# Tuning a nanobody against a PTS lactose/cellobiose transporter subunit

The target is PTS lactose/cellobiose transporter subunit IIA from Entomoplasmatales: MEKVSTIDISMQLIGISGDSKATALVAIKKAKSGDFDKAWELCNTAKEKLTEVHKIHAEIIQTEAAGKNYDINTLYIHAQDHFTSAMIINDLAENIIELYELNKK

The starting nanobody, numbered sequentially like the target: QVQLQESGGGLVQAGGSLRLSCAASGGIFGLNAMGWFRQAPGKEREFVAASKWNGGSTYYADSVRGRFTISRDNAKNTVYLEMNSLKPEDTAVYYCAARNRGLADADDLSLWDFWGQGTQVTVSS

This is the structural model for those sequences.
């Protein structure tokens, strides 16, 4: 019984999610140093990268709803961990940047 | 680009209520906050209320606190301003605004990136 390969999707999820997380973490550092214009620019860039990950994830769900089975393996699970952590880091980054802005007053 | 369209303005008697709507379209994914400003004839545009796009944080000008409520419907990409106990002093053009940052310094006009065309609210005595 053939399964749909997940290698390319997993590498895309890891790469894009990793970029998004790194960008969001740099955004926090900019806020810590008082550069709020750059902090919000980077935060929004990280969120745009995350939109691409959401599109990939939606494709996976649609393929499975159509009755096809993805090859679920350790790399695929690891890629999902990167996706989840990117979502969490982006949500936290928005709040942390706002806290730095509020505390500068 | 983000586009904002207000609706719901009109004429209302003092003590009455009115609900303004602002629908956002275009590249809205990066929005962090939406809000309302108003401008009476011969006066500077002033802050009314703001809400974070995600989460429940809200902020109000002192002159409207307790009378106006800002809310949002993320499924429709729309923010609302429910105005109760309206006074003649509330007469103004009301503008919807949006920005790519949180609510710090929400009353600073220069920190709002996108603006609607405005809707007239007139409160008669």
């Amino acid at each position: 019984m053939e399964k749909v390969s997940t290698i390319d999707i997993s590498m895309q999820l890891i790469g894009i999610s990793g970029d998004s997380k790194a960008t969001a973490l740099v955004a926090i550092k900019k806020a810590k140093s008082g550069d709020f214009d750059k902090a919000w620019e980077l935060c929004n860039t990280a969120k745009e990268k995350l939109t691409e990950v959401h599109k990939i994830h939606a494709e996976i769900i649609q393929t499975e709803a159509a009755g096809k089975n993805y090859d679920i393996n350790t790399l695929y699970i690891h890629a999902q961990d990167h996706f989840t952590s990117a979502m969490i880091i982006n949500d936290l980054a928005e709040n942390i940047i706002e806290l730095y802005e509020l505390n500068k007053k | 680009q983000v586009q904002l369209q207000e609706s719901g303005g009109g004429l209302v008697q003092a003590g009455g209520s009115l609900r303004l709507s602002c629908a956002a379209s275009g590249g809205i994914f990066g929005l962090n906050a939406m809000g309302w400003f108003r401008q009476a004839p011969g006066k500077e545009r002033e802050f009314v209320a703001a809400s974070k796009w995600n989460g429940g944080s809200t902020y109000y000008a002192d002159s409207v606190r307790g009378r106006f409520t800002i809310s949002r419907d993320n499924a429709k990409n729309t923010v609302y301003l429910e105005m109760n106990s309206l006074k003649p002093e509330d007469t103004a053009v009301y503008y919807c605004a949006a920005r790519n940052r949180g609510l710090a310094d929400a009353d600073d006009l220069s920190l709002w990136d996108f603006w609607g065309q405005g809707t007239q609210v007139t409160v008669s005595s």

Every structure and binding effect here comes from a prediction model, not a lab experiment.

## Round 1: G102A

The starting design is our baseline, and it has no reliable placement on the target, so Gly102 in its CDR3 loop has no known partners. Does G102A weaken predicted binding?

Yes, it does. The variant is also unplaced, leaving no contacts to explain why.

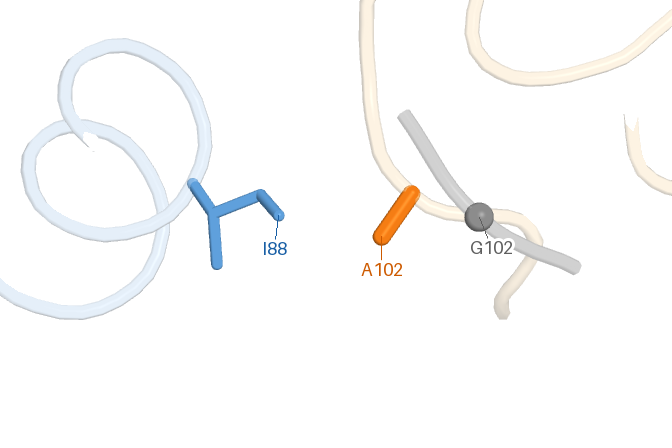
G102A near target Ile88, with the old side chain in gray, the new one in orange and target residues in blue. Each close-up shows one of several predicted models, with close polar atoms joined by dashes; the text counts only contacts that most of the models share.

## Round 2: G30I

G30I adds a branched, hydrophobic side chain to CDR1, where Gly30 has no established contacts. Is it an upgrade or a downgrade?

Neither: predicted binding moves sideways. The nanobody still finds no definite position, and the baseline stays.

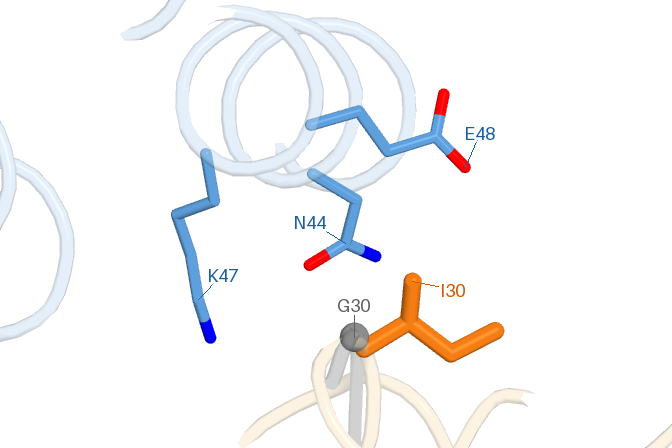
G30I with target Asn44, Lys47 and Glu48.

## Round 3: F29M/L31Y/G102A

This round combines two CDR1 changes with the CDR3 alanine, all at positions without known partners. How does binding shift, if at all?

It shifts downward in the prediction, with the placement still uncertain. G102A hurts alone and may contribute, but the effects of the other two can't be separated.

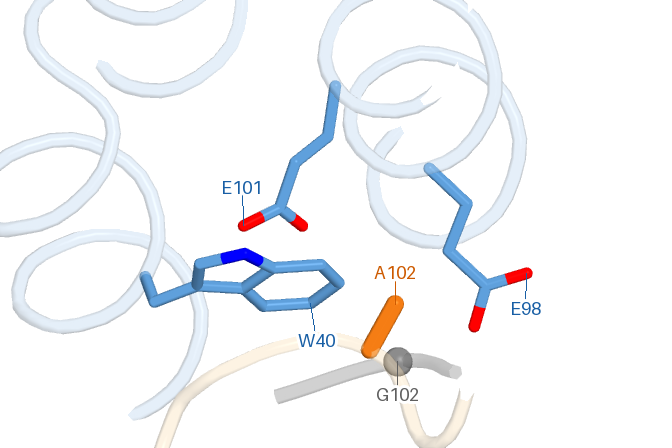
G102A in the triple variant, with target Trp40, Glu98 and Glu101.

## Round 4: N32Y

Asn32 in CDR1 is small and polar, with no assignable contacts. After N32Y installs an aromatic ring, how well does the nanobody bind?

Less well than before, the model predicts. No dependable interface appears, so the cause stays open.

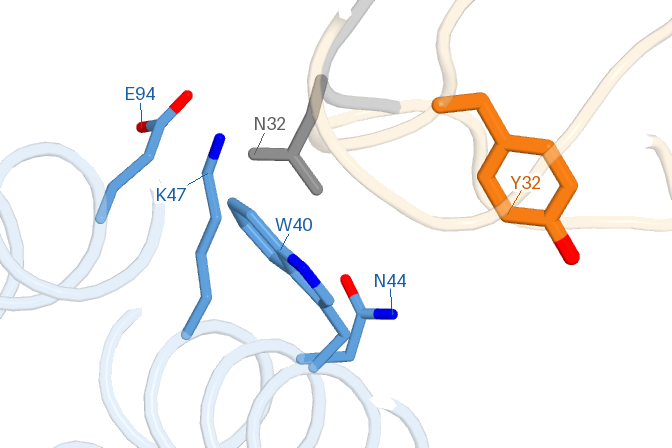
N32Y with target Trp40, Asn44, Lys47 and Glu94.

## Round 5: N32T

N32T replaces the same unplaced asparagine with another small polar residue. Does it weaken binding?

No, predicted binding looks unaffected. The model does now place the nanobody, with Thr32 resting against the target's Trp40 and Glu94. That contact brings no clear gain, so we keep Asn32.

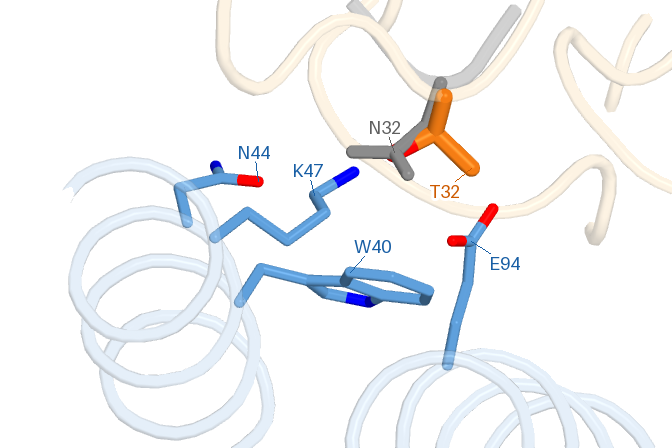
N32T with target Trp40, Asn44, Lys47 and Glu94.

## Round 6: K52T

K52T removes a positive charge from CDR2, where the baseline's Lys52 has no identifiable partner. Upgrade or downgrade?

A predicted downgrade. The charge may matter, though neither version is placed firmly enough to show how.

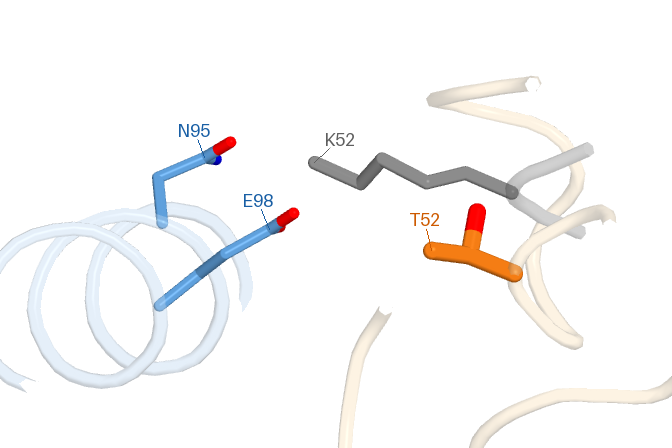
K52T with target Asn95 and Glu98.

## Round 7: F29M

F29M, now alone, trades a CDR1 ring with no known contacts for a flexible hydrophobic chain. Which way does binding move?

In the model, it hardly moves. The nanobody's position remains unresolved, and the baseline stands.

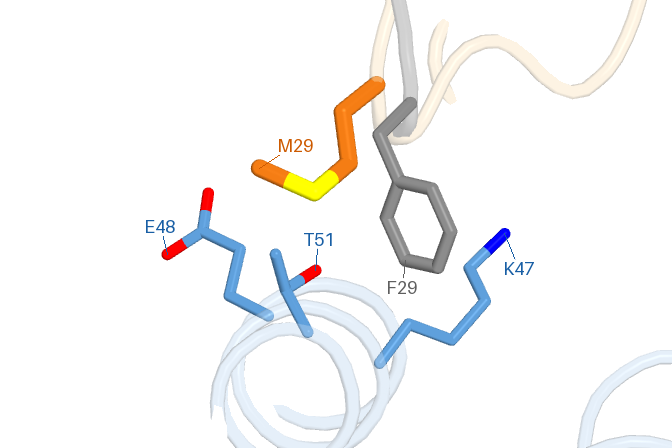
F29M with target Lys47, Glu48 and Thr51.

## Round 8: G102N

Gly102 still has no defined neighbors on the target. How well does the nanobody bind after G102N gives it a polar side chain?

Probably less well, going by the prediction, and again without a trustworthy placement. Since alanine also hurts, the loop may need glycine's small size or backbone freedom.

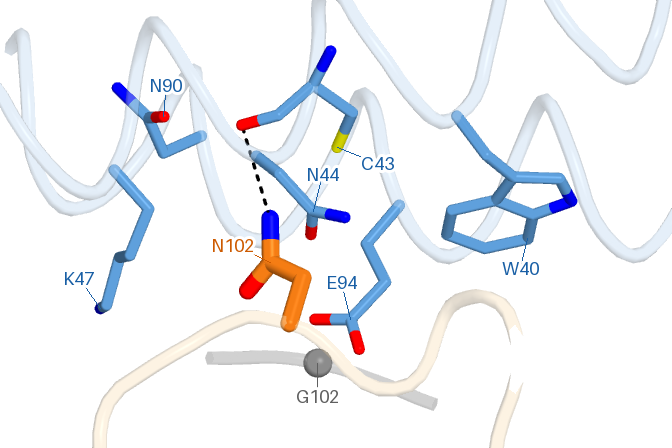
G102N with target Trp40, Asn44, Lys47 and Glu94.

## Round 9: R101Q

Arg101 in CDR3 has no contacts we can assign. Does making it neutral with R101Q weaken binding?

Yes, the model says so. No reliable contacts explain the drop, but this is another lost positive charge that costs something.

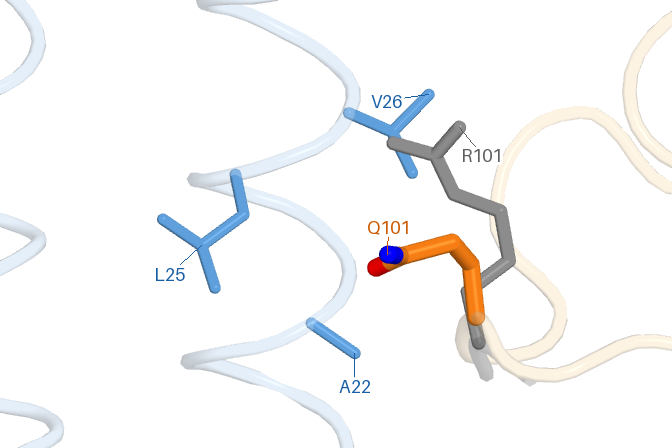
R101Q with target Ala22, Leu25 and Val26.

## Round 10: N32R

N32R puts a long, positive side chain in place of the still unplaced Asn32. Is that a step up or down?

A large step up in predicted binding, and it becomes the baseline. The nanobody settles against a helical face of the target, where Arg32 lies against Trp40 and Glu94, hydrogen bonds to Asn44 and forms a salt bridge with Glu94.

Threonine touches Trp40 and Glu94 without benefit, so arginine's charge and extra polar bonds probably make the difference. They apparently outweigh any repulsion from the target's nearby Lys47.

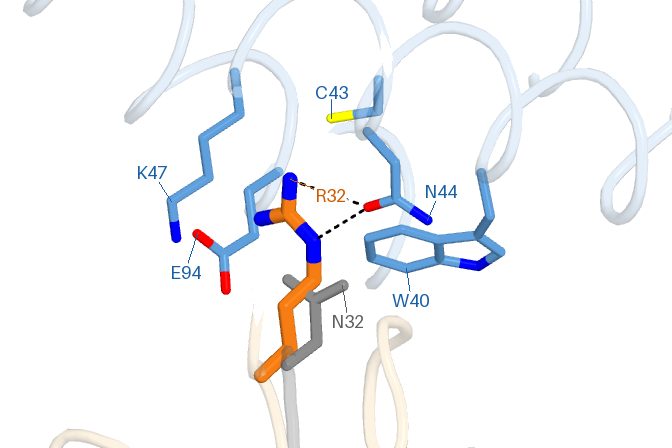
N32R with target Trp40, Asn44, Lys47 and Glu94.

## Round 11: F29L

In the new baseline, the nanobody's Phe29 hydrogen bonds through its backbone to the target's Lys47. How does binding shift with F29L?

It doesn't noticeably, according to the model. Leu29 keeps the bond, which needs no particular side chain. The baseline retains Phe29.

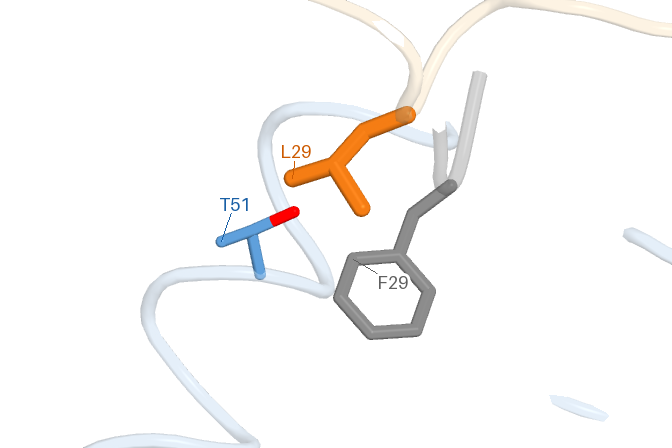
F29L with target Thr51.

## Round 12: N100K

Asn100 in CDR3 makes a backbone hydrogen bond to the target's Asn44. After N100K, how well does the nanobody bind?

Better than before, by prediction, and Lys100 joins the baseline. The backbone bond persists and no new contact accounts for the gain. Added positive charge may simply suit a surface rich in acidic residues.

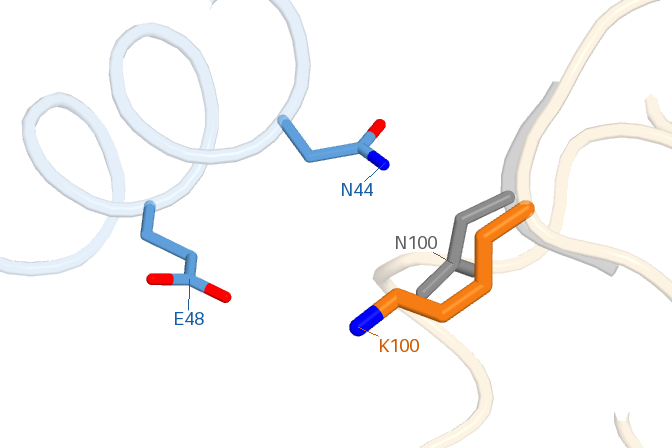
N100K with target Asn44 and Glu48.

## Round 13: G102I

The nanobody's Gly102 now just grazes the target's Trp40 and Glu98. Does G102I weaken binding?

Yes, predicted binding falls sharply, and the model can no longer place the nanobody reliably. Alanine, asparagine and isoleucine all lose to glycine, suggesting that a side chain here crowds the interface or distorts the loop.

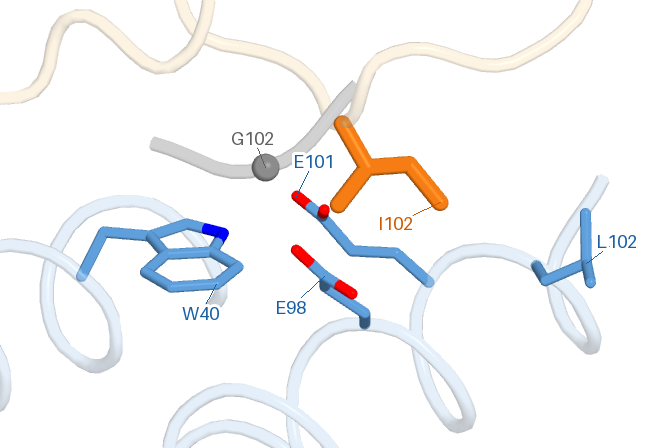
G102I with target Trp40, Glu98, Glu101 and Leu102.

## Round 14: I28T/F29L/G30L

In CDR1, Ile28 and Gly30 make no lasting contact, while Phe29 leans on the target's Lys47 and Thr51 and keeps its backbone bond to Lys47. Is I28T/F29L/G30L an upgrade or a downgrade?

A predicted upgrade, and all three changes carry forward. Thr28 stays clear of the target, Leu29 sits against Glu48 and Thr51, and Leu30 covers Asn44, Lys47 and Glu48. Two backbone hydrogen bonds disappear: position 29's to Lys47, and the one from the nanobody's Leu103 to the target's Glu98.

Broader packing against the carbon portions of these polar side chains may more than repay the losses. F29L alone was neutral, but no variant isolates I28T or G30L, so the credit belongs to the set.

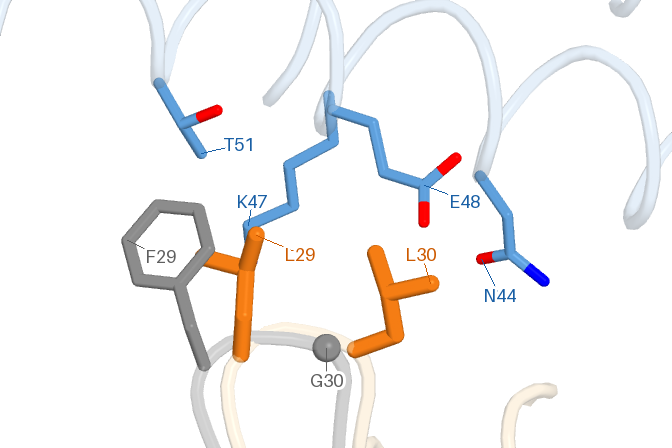
F29L and G30L with target Asn44, Lys47, Glu48 and Thr51.

## Round 15: A104L

Ala104 in CDR3 nestles against the target's Glu101 and Leu102. What happens to binding when A104L enlarges it?

It shifts downward in the model, so alanine stays. Leu104 touches the target's Glu101 and Lys105, and two salt bridges vanish: nanobody Arg101 to target Glu101, and nanobody Asp105 to target Lys104. The extra bulk likely nudges the loop out of position.

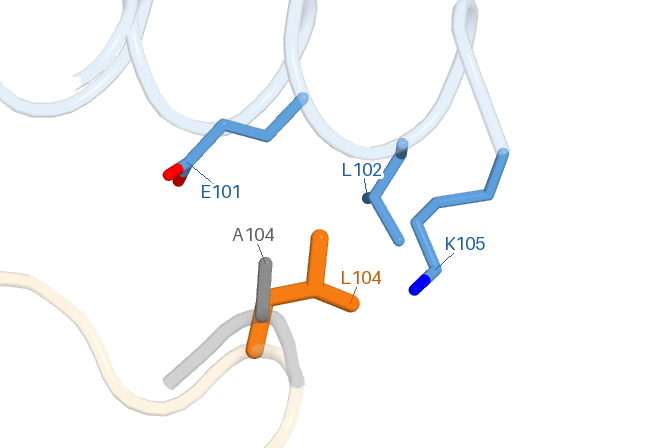
A104L with target Glu101, Leu102 and Lys105.

## Round 16: R32H

The nanobody's Arg32 engages the target's Trp40, Asn44 and Glu94, close to Lys47. How well does the design bind after R32H?

Far less well, the model predicts, and its placement becomes uncertain. Histidine is shorter and mostly uncharged at neutral pH, so it probably can't sustain the salt bridge to Glu94. Arg32 stays.

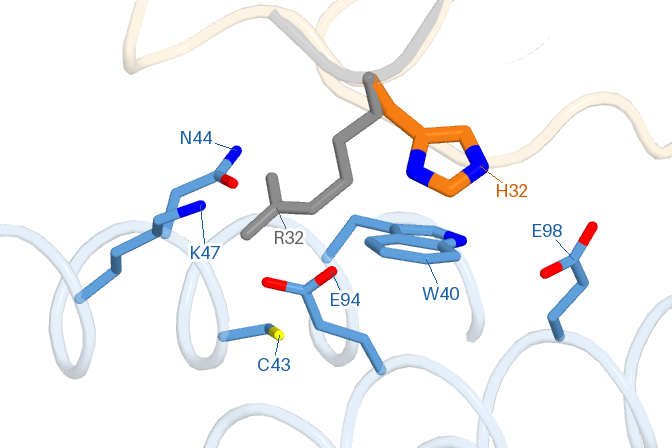
R32H with target Trp40, Asn44, Lys47 and Glu94.

## Round 17: R101M

The nanobody's Arg101 forms salt bridges with the target's Asp37 and Glu101 while lying against Trp40. Does R101M weaken binding?

Yes, greatly, in the prediction, and no dependable placement survives. Methionine offers a long chain but no charge. With glutamine also faring worse, the salt bridges look like the important part.

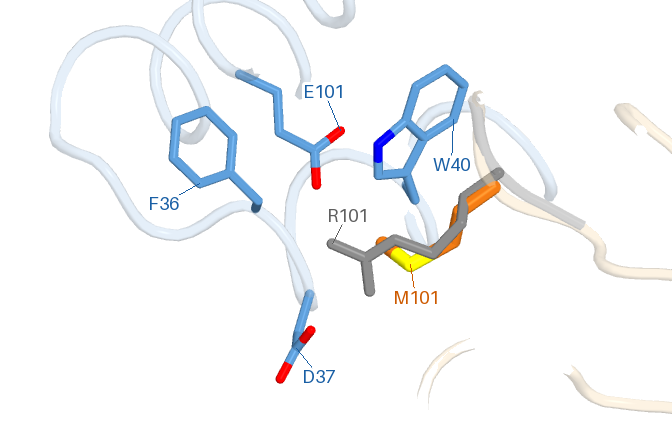
R101M with target Phe36, Asp37, Trp40 and Glu101.

## What this target wants

The best design comes from round 14 and carries I28T/F29L/G30L/N32R/N100K: QVQLQESGGGLVQAGGSLRLSCAASGGTLLLRAMGWFRQAPGKEREFVAASKWNGGSTYYADSVRGRFTISRDNAKNTVYLEMNSLKPEDTAVYYCAARKRGLADADDLSLWDFWGQGTQVTVSS

Its predicted binding is far better than the starting design's, though the modelled interface is only moderately certain.

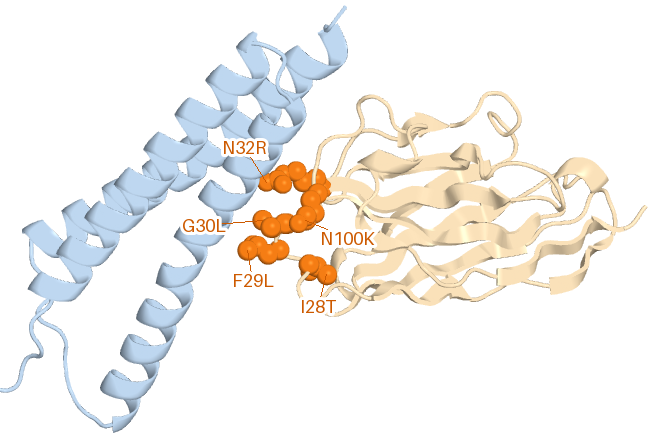
The final complex, with the target in pale blue, the nanobody in pale orange and changed side chains as orange spheres.

Above all, the predictions favor arginines at nanobody positions 32 and 101. Both lie against the target's Trp40 and reach acidic partners: Glu94 for the first, Asp37 and Glu101 for the second. Further salt bridges join nanobody Lys52 to target Glu98 and nanobody Asp105 to target Lys104, although the aspartate was never varied. Lysine is preferred to asparagine at position 100, for reasons its contacts don't reveal.

In CDR1, the model favors leucines at 29 and 30, introduced together with Thr28, covering the target helix from Asn44 to Thr51. In CDR3 it favors small residues: glycine at 102 and alanine at 104.

The changes to avoid, on these predictions, are removing the positive charge at nanobody position 32, 52 or 101, adding a side chain at 102, and adding bulk at 104.